# Substitution Questions for a Nanobody Against an Actinomycete TIR Domain-Containing Protein

Target, a TIR domain-containing protein from Actinomycetes: MTIQTVRIFLSWCRRDKVHKEALLHDLRPALRLFTDLRVEWWGDDRLMVGEEFTPAIVDRIDECDFGLLLTSTHYLVSPYIRKHELPRFAGPAADKGALPVMLGVLPPFGSEIDFGGLAELNMFSREGKSYSATTGPRRAEFAIDLAAEIRRRALGQNGYTAA

Starting nanobody, numbered sequentially along the chain: QVQLQESGGGLVQPGGSLRLSCAASGSTFDISHMGWYRQAPGKQRELVAAISKRGATDYADSVKGRFTISRDNAKNTVYLQMNSLKPEDTAVYYCTAFNSYLTRRYWGQGTQVTVSS

This is the structural model for those sequences.
């Protein structure tokens, strides 16, 4: 049996902490159900011993397999994310794959807002709704569907192709 | 699963122009951007220009104002117009496409551009 290990950089805005923690509360157990996947979380948790916060984030992005981008209006206006994180995952200079998630409400794509390249990617949501717009059992459903999408991305990076 | 077909390289005098083309075929739906890198002998491969699906561009400083990248979405083709060419632009130019979903970069075979008297 081969277990795929995937290193996922978690990109999120501090102002979204409540929703980020709520989503991860359900997402982590959903990911543990897969017997062929092990997820290692890279990012703001700073598990690397002895590293500086800002230089460590750049190194973490360099080392990740792809980014899970927990987007919202707060995310889009964060100067730190716009400067240091988002350009690695979205736009013409991106060199890492991305799975953007509609964590909070976003303006419609096609508006006169600079989305930093996010409008060119496939945003994950359920039924077009942000995670923040869900309640009760629908939050668990959001997390289960996201876990399945994460698995598809991780296994696809190993060269799986549609017939 | 993505094939890149390049054309347009060759020999040109300093101050001249060339237009490179690269057509992508295969599983291109998730290609987020395409562009060119170049590699001169003994040097590392470096970005020249890239363009996203919606037309956002990125250029190396050494080519800004002289090179223009564009794309034709209907043909899945990108073009690099190279003007005011210098001997320092001599390199093998590689078309590239990036798939953000699979985190995968595809490369063409390369085309030689030589700028010489």
């Amino acid at each position: 049996m081969t277990i795929q290990t995937v290193r996922i950089f978690l990109s999120w805005c501090r102002r979204d902490k409540v929703h980020k923690e709520a989503l991860l509360h359900d997402l982590r157990p959903a990911l543990r159900l897969f017997t062929d996947l092990r997820v290692e979380w890279w990012g703001d948790d700073r598990l690397m011993v002895g590293e500086e916060f800002t230089p460590a984030i750049v190194d973490r992005i360099d080392e990740c397999d792809f980014g899970l981008l927990l987007t919202s209006t707060h995310y889009l206006v964060s100067p730190y994310i716009r400067k240091h994180e988002l350009p690695r995952f979205a736009g013409p200079a991106a060199d890492k794959g991305a799975l953007p998630v509609m964590l909070g409400v976003l303006p419609p794509f096609g508006s006169e807002i600079d989305f930093g390249g996010l409008a060119e990617l496939n945003m994950f949501s359920r039924e077009g709704k942000s995670y923040s717009a869900t309640t009760g059992p629908r939050r668990a459903e959001f997390a289960i569907d996201l876990a399945a999408e994460i698995r598809r991305r991780a296994l696809g990076q190993n060269g799986y192709t549609a017939a | 699963q993505v094939q890149l077909q390049e054309s347009g390289g060759g020999l040109v005098q300093p101050g001249g122009s060339l237009r490179l083309s690269c057509a992508a075929s295969g599983s291109t739906f998730d290609i987020s951007h395409m562009g060119w890198y170049r590699q001169a002998p003994g040097k590392q491969r470096e970005l020249v220009a890239a363009i996203s699906k919606r037309g956002a561009t990125d250029y190396a400083d050494s080519v800004k104002g002289r090179f223009t990248i564009s794309r034709d979405n209907a043909k899945n083709t990108v073009y690099l117009q190279m003007n005011s060419l210098k001997p320092e632009d001599t390199a093998v130019y590689y078309c590239t496409a990036f798939n953000s979903y699979l985190t995968r970069r595809y490369w063409g075979q390369g085309t030689q551009v030589t700028v010489s008297s």

Every structure here is modelled, and whether each change helps or hurts binding is likewise computed, with no measurement to confirm it.

## S100N + T103N

Both positions sit in the binder's CDR3 loop. In the starting design, the first incumbent, S100 pairs backbone to backbone with the target's A98. T103 hydrogen-bonds to Q157 and to the backbone of D65, and packs against K96, G97 and Q157. We would like to know, if possible, whether the S100N + T103N variant should be considered a downgrade from the incumbent.

Prediction: No, an upgrade, and it becomes the incumbent. The N100 side chain now bonds to the backbone of the target's F89 and A98 and packs on G97 and L121. N103 bonds to the backbone of D65 and G97, though it gives up Q157. A likely reason is that asparagine's polar amide suits a surface offering exposed backbone.

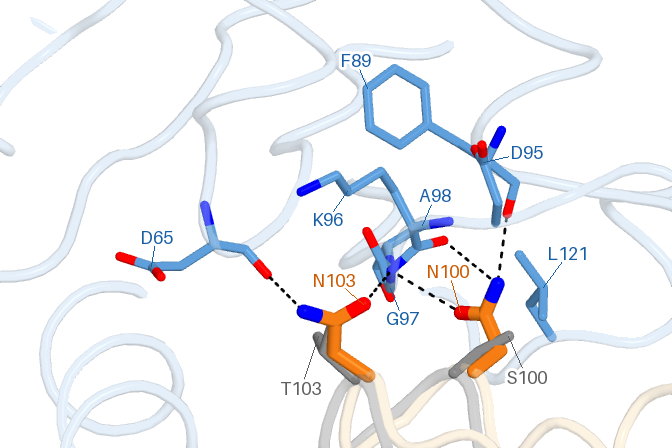
Close-up of S100N and T103N, with old side chains in gray, new ones in orange and target residues, including D65, F89, G97 and A98, in blue. The close-ups each come from a single predicted structure, whose polar contacts are dashed; only those that persist from model to model count as bonds in the text.

## Y101H + N103E

Y101, in CDR3, packs on the target's R153. Its neighbor N103 holds the backbone of D65 and G97. Which direction does the affinity for the target move with Y101H + N103E?

Prediction: Sharply downward, so the incumbent stays. The model finds no trustworthy placement for this variant, so there are no new contacts to read. One plausible factor is E103's negative charge, which would arrive close to the target's acidic D65. Y101H may contribute too.

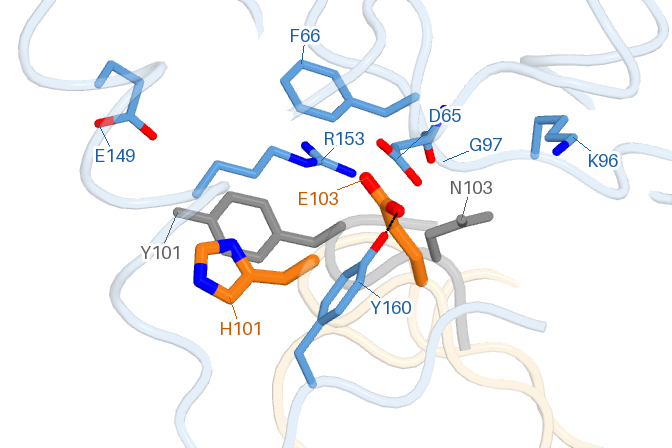
Close-up of Y101H and N103E beside the target's D65, G97, E149 and R153.

## R54Y + A56E

These are CDR2 positions. R54 lies against the target's A119 and E120, while the small A56 rests on P92. Is binding gained or reduced with R54Y + A56E?

Prediction: Reduced, by a large margin, and the incumbent is kept. Y54 still packs on A119 and E120 and adds a side-chain bond to the backbone of A119. E56, however, comes near the target's D114, and the binder's S52 loses its hydrogen bond to E120. Repulsion between E56 and D114 probably hurts, but the two substitutions cannot be separated.

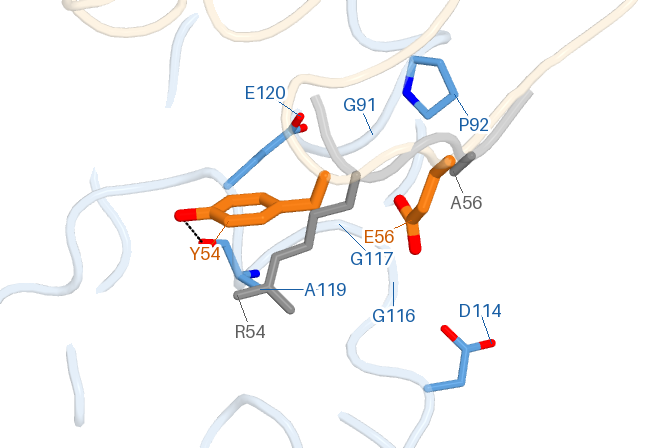
Close-up of R54Y and A56E near the target's P92, D114, A119 and E120.

## S32T + S52G + D58Y + F98P

S32, in CDR1, makes only marginal contact with the target's E120. In CDR2, S52 packs on P92 and hydrogen-bonds to E120, and D58 packs on P92 and A93. In CDR3, F98 covers D95 and K96. Would you please tell me where this variant stands relative to the incumbent in terms of binding the target?

Prediction: Far behind the incumbent, which remains in place. No reliable pose emerges. Glycine has no side chain with which to keep S52's bond to E120, which may be part of the loss, but four substitutions share the result.

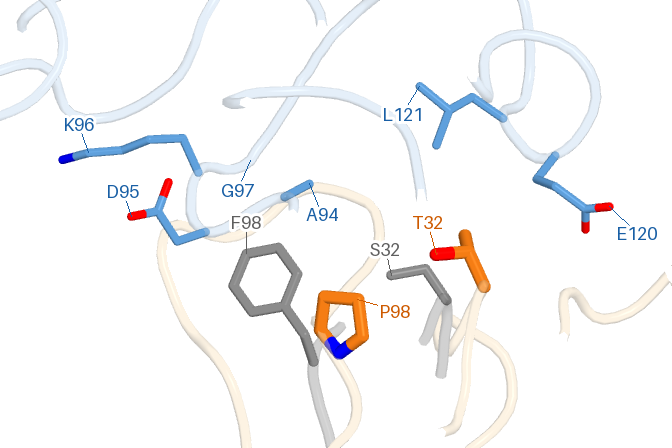
Close-up of S32T and F98P near the target's D95, K96, E120 and L121.

## S27Y + R54Y + N99R + N103H

S27 in CDR1 and N99 in CDR3 have no lasting contact with the target. R54 packs on A119 and E120, and N103 bonds to the backbone of D65 and G97. We would like to know, if possible, whether this variant should be considered a downgrade from the incumbent.

Prediction: Yes, a severe downgrade, and the incumbent does not change. The modelled complex is too uncertain to show where the new side chains go. With no contacts to compare, the cause stays open.

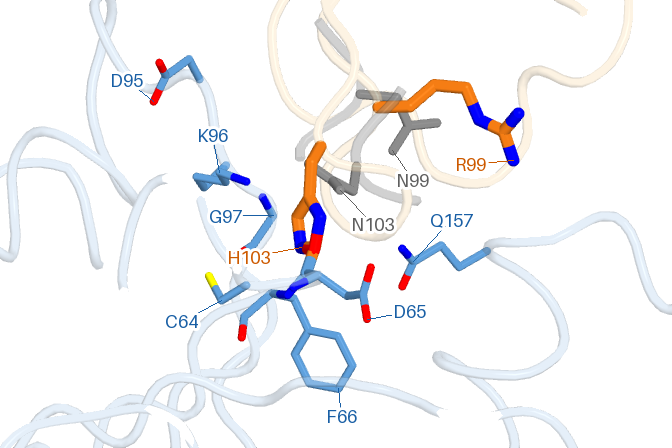
Close-up of N99R and N103H near the target's D65, K96, G97 and Q157.

## S52T + R54L

Back in CDR2, S52 packs on the target's P92 and hydrogen-bonds to E120, while R54 packs on A119 and E120. Which direction does the affinity for the target move with S52T + R54L?

Prediction: Upward, and this variant is the new incumbent. T52 keeps the bond to E120 and now packs on G91, P92 and E120. L54 keeps its predecessor's packing, and its backbone gains a hydrogen bond to E120. Elsewhere, N103 now also packs on Q157. Threonine's extra methyl group probably helps fill the space around P92, though L54 may matter as much.

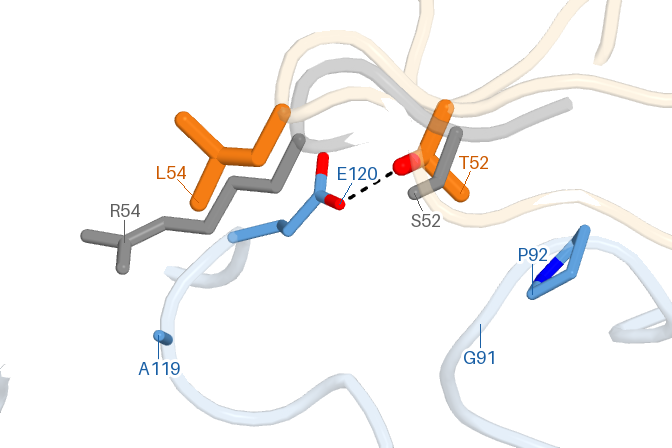
Close-up of S52T and R54L at the target's G91, P92, A119 and E120.

## A50W + D58M

A50 and D58, both in CDR2, each pack on the target's P92. Is binding gained or reduced with A50W + D58M?

Prediction: Reduced, and heavily; the incumbent holds. M58 packs on P92 and A93, but W50 hardly meets P92 at all. The binder's H33 swaps its bonds to the backbone of P92 and A94 for one to G91, and T52 loses its packing on G91. Tryptophan is probably too bulky for a spot that alanine fills neatly.

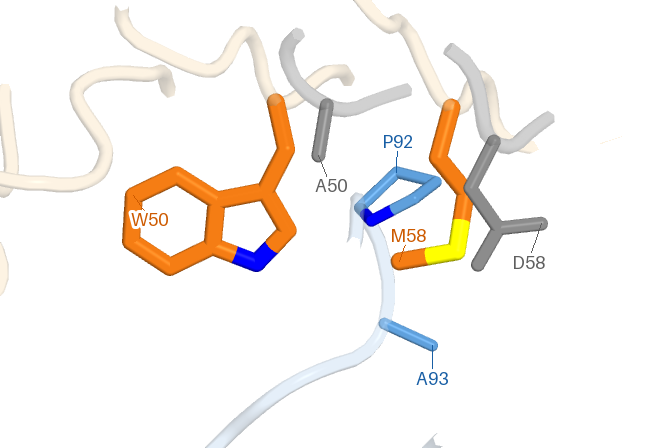
Close-up of A50W and D58M at the target's P92 and A93.

## L54T + F98D

L54 packs on the target's A119 and E120, with a backbone bond to E120. F98, in CDR3, packs on D95, K96 and G97. Would you please tell me where the L54T + F98D variant stands relative to the incumbent in terms of binding the target?

Prediction: Far behind the incumbent, which is retained. The model cannot place this variant with confidence. D98 would swap a broad aromatic ring for a negative charge near the target's own D95, a likely penalty, although L54T could also contribute.

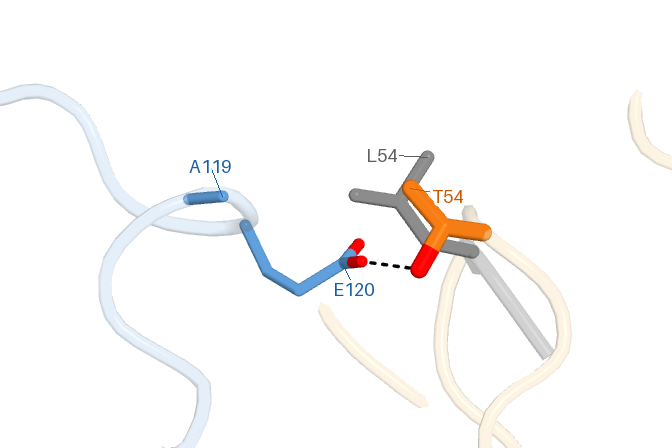
Close-up of L54T at the target's A119 and E120.

## L54Y + D58Y + F98W + L102P

L54 packs on the target's A119 and E120, and D58 on P92. F98 covers D95, K96 and G97, and L102, also in CDR3, packs on G156. We would like to know, if possible, whether this variant should be considered a downgrade from the incumbent.

Prediction: Yes, a large downgrade, so nothing is carried forward. No dependable arrangement appears, and with four positions altered together, the contacts cannot say which substitution is responsible.

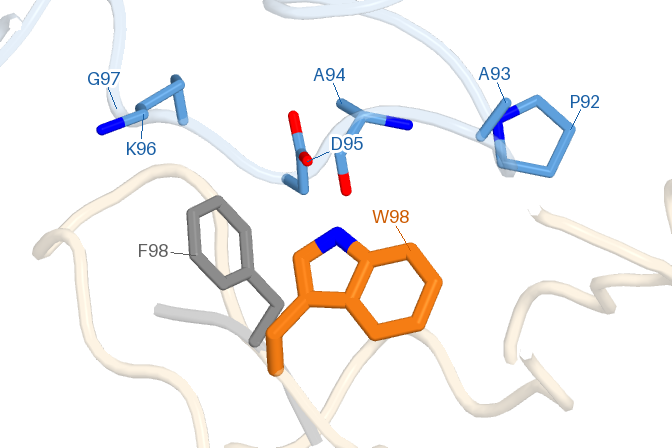
Close-up of F98W near the target's P92, A94, D95, K96 and G97.

## D58L + F98Y

D58 packs on the target's P92, and F98 on D95, K96 and G97. Which direction does the affinity for the target move with D58L + F98Y?

Prediction: Downward, clearly though not drastically, and the incumbent stays. The contacts do not explain this. L58 packs on P92 and A93, and Y98 bonds to the backbone of K96 and G97 while still packing on D95 and K96. N100 and N103 each gain a contact with K96. Extra contacts in a model do not guarantee a better prediction.

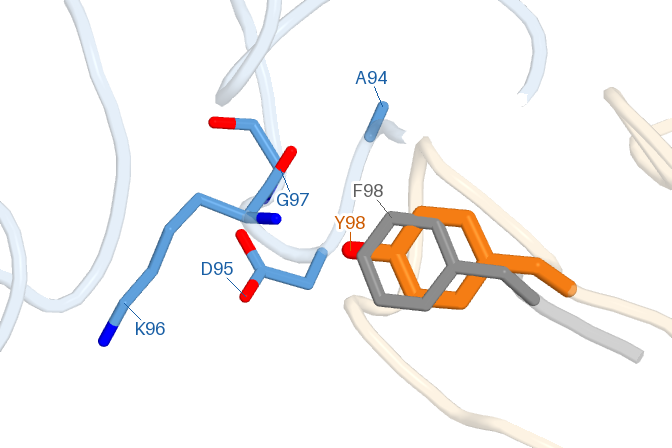
Close-up of F98Y at the target's A94, D95, K96 and G97.

## S32V + K53P + N99D + Y101F

S32 only grazes the target's E120, and K53, in CDR2, bonds to E120 through its backbone. N99 has no steady contact. Y101 packs on R153, with a backbone bond to Q157. Is binding gained or reduced with this variant?

Prediction: Gained, and the variant takes over as the incumbent. V32 packs on the target's L121, and F101 packs on both R152 and R153 while keeping its backbone bond to Q157. N100 gains packing on A98 and a backbone bond to R153, but loses L121. P53 gives up the backbone bond, D99 still touches nothing steadily, H33 loses its bond to P92, and N103 loses Q157. The new greasy pairing of V32 with L121 may help, but no single substitution can be credited.

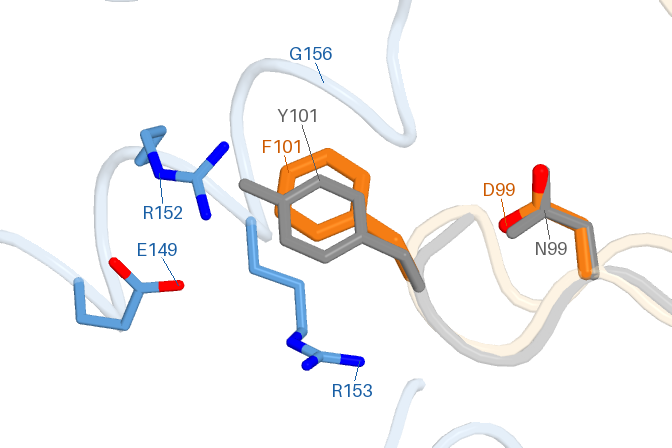
Close-up of N99D and Y101F near the target's E149, R152, R153 and G156.

## L54F + A56P + F98I + F101W

L54 packs on the target's A119 and E120 and bonds to E120 through its backbone, and A56 packs on P92. F98 covers D95, K96 and G97. F101 packs on R152 and R153, with a backbone bond to Q157. Would you please tell me where this variant stands relative to the incumbent in terms of binding the target?

Prediction: Far behind the incumbent, which is unchanged. The pose is not reliable enough to interpret. All four substitutions alter side chains that already touch the target, and the loss cannot be assigned to any one of them.

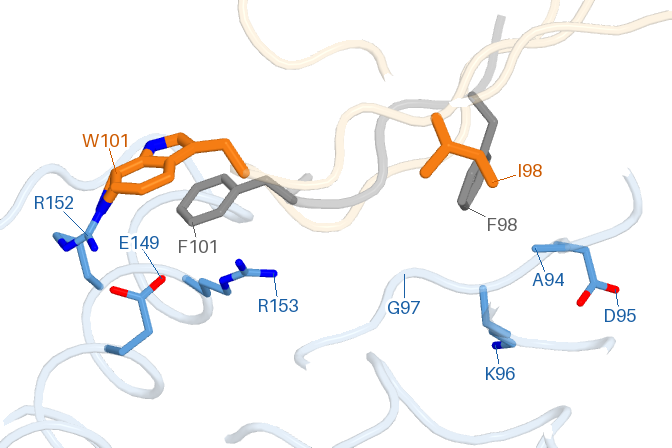
Close-up of F98I and F101W near the target's D95, K96, R152 and R153.

## H33N + F101D

H33, in CDR1, packs on the target's P92 and bonds to the backbone of A94. F101 packs on R152 and R153. We would like to know, if possible, whether the H33N + F101D variant should be considered a downgrade from the incumbent.

Prediction: Yes, a steep downgrade, and the incumbent survives. D101 forms a salt bridge with R153 and N33 bonds to the backbone of G91, but much packing goes: F101 on the arginines, H33 and A56 on P92, V32 on L121, and L54 on A119. F98, N100 and N103 each pick up a contact. The new salt bridge probably does not repay the lost packing.

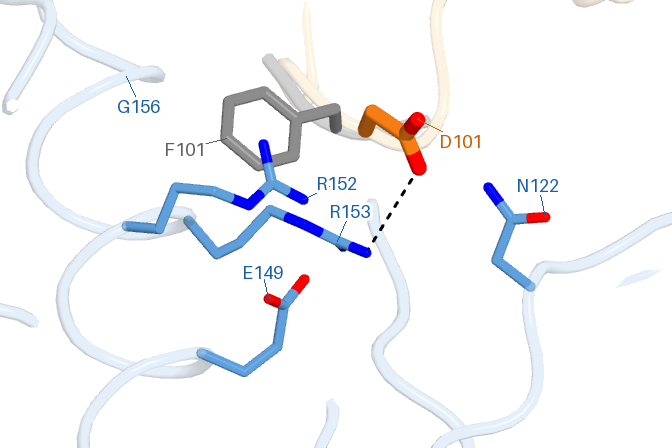
Close-up of F101D near the target's E149, R152, R153 and G156.

## P53W + L54H

P53 makes only slight contact with the target's E120. L54 packs on A119 and E120, with a backbone bond to E120. Which direction does the affinity for the target move with P53W + L54H?

Prediction: Downward, by a plain margin, and the incumbent remains. H54 keeps the backbone bond and adds a second hydrogen bond to E120, but it no longer packs on A119. V32 loses L121, and W53 touches E120 as little as P53 does. Trading leucine's greasy surface for a polar ring is a possible cause.

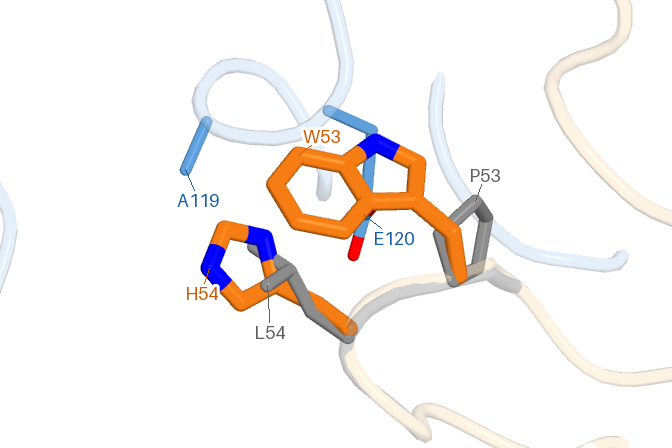
Close-up of P53W and L54H at the target's A119 and E120.

## F29I + R105P

F29, in CDR1, lightly brushes the target's N122. R105, at the end of CDR3, does the same with A94 and D95. Is binding gained or reduced with F29I + R105P?

Prediction: Reduced, clearly but not drastically, so the incumbent is kept. Neither I29 nor P105 holds a steady contact with the target. Proline removes a positive charge near the acidic D95, which may account for some of the loss.

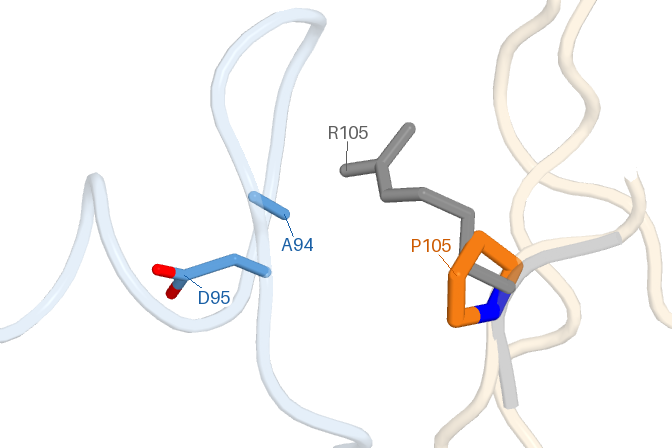
Close-up of R105P near the target's A94 and D95.

## F29S + D58W + F98E + N100Q

F29 lightly touches the target's N122, D58 packs on P92, and F98 covers D95, K96 and G97. N100 packs on G97 and A98, and bonds to the backbone of A98 through its side chain and to R153 through its own backbone. Would you please tell me where this variant stands relative to the incumbent in terms of binding the target?

Prediction: Far behind the incumbent, which keeps its place. The model offers no firm pose. E98 would bring a negative charge toward D95, a plausible problem, but the other three substitutions may matter as well.

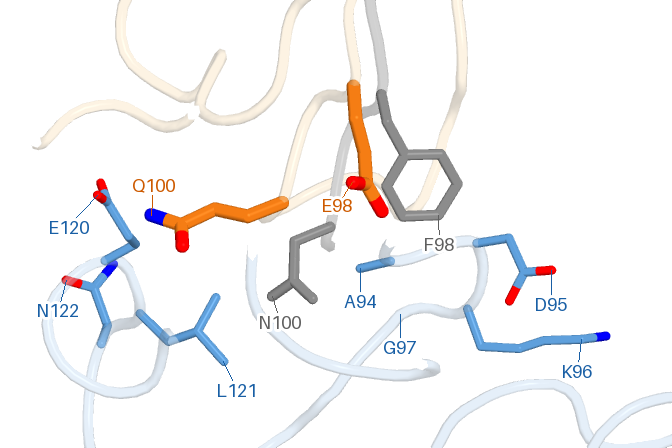
Close-up of F98E and N100Q, with the variant laid onto the earlier design's pose, near the target's D95, K96, G97 and A98.

## F29Y + N100L

F29 still only brushes the target's N122, while N100 has the packing and hydrogen bonds just described. We would like to know, if possible, whether the F29Y + N100L variant should be considered a downgrade from the incumbent.

Prediction: Yes, a large downgrade, and the incumbent stands. No confident placement results. Leucine's side chain cannot hydrogen-bond, so N100's link to the backbone of A98 would be lost, which is a likely contributor.

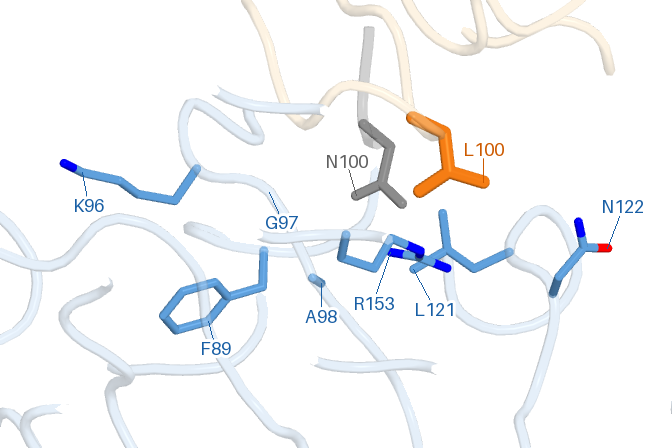
Close-up of N100L near the target's F89, G97, A98, L121 and R153.

## V32L + T52S

V32 packs on the target's L121. T52 packs on G91, P92 and E120 and hydrogen-bonds to E120. Which direction does the affinity for the target move with V32L + T52S?

Prediction: Strongly downward, and the incumbent is not replaced. L32 finds no steady contact. S52 keeps P92 and the bond to E120 but loses its packing on G91 and E120. L54 loses A119, F98 exchanges G97 for A94, and H33 bonds to the backbone of G91 instead of A94. R104 gains a bond to the backbone of Q157. The missing methyl group of T52 fits the lost packing, though V32L is an equal suspect.

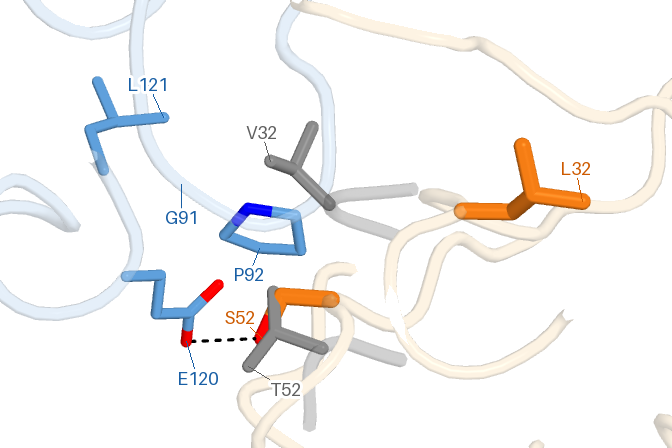
Close-up of V32L and T52S at the target's G91, P92, E120 and L121.

## Which design stands at the end?

The S32V + K53P + N99D + Y101F variant, which also carries S100N, T103N, S52T and R54L, is the overall best, and it is predicted to bind far better than the starting nanobody.

Final nanobody: QVQLQESGGGLVQPGGSLRLSCAASGSTFDIVHMGWYRQAPGKQRELVAAITPLGATDYADSVKGRFTISRDNAKNTVYLQMNSLKPEDTAVYYCTAFDNFLNRRYWGQGTQVTVSS

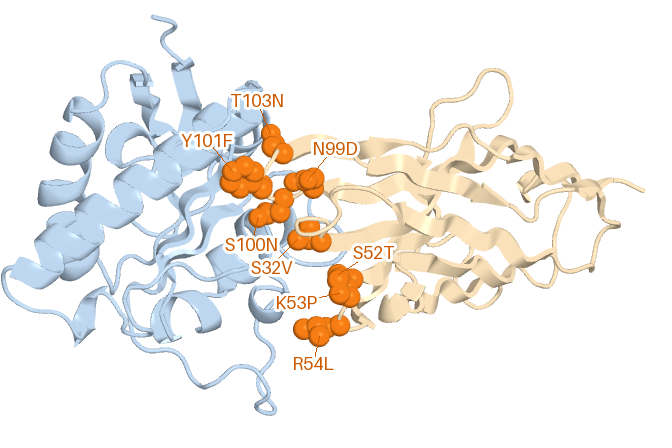
The whole final complex, with the target in pale blue, the binder in pale orange and the side chains that differ from the start as orange spheres.

## What does this target want from a binder?

The predictions favor close packing around the target's P92. Small A50 and A56 suit it, as does D58, and each change tried there belongs to a losing variant. T52 appears to serve best next to them, combining a hydrogen bond to E120 with a methyl group for packing.

Beside A119 and E120, they favor leucine at position 54: tyrosine, threonine, phenylalanine and histidine all appear in losing variants. V32 seems to suit L121.

In CDR3, the predictions favor phenylalanine at 98, over D95, K96 and G97, and at 101, against R152 and R153. No replacement for F98 wins, whether aromatic, greasy, acidic or proline. Asparagine at 100 and 103 appears valuable for reaching the exposed backbone of D65, G97 and A98.

What to avoid, on these predictions, is added negative charge near D65, D95 or D114, a bulky side chain at position 50, and giving up packing for a single new polar contact. Every variant here combines substitutions, so each lesson about one position is a well-founded suspicion rather than an isolated effect.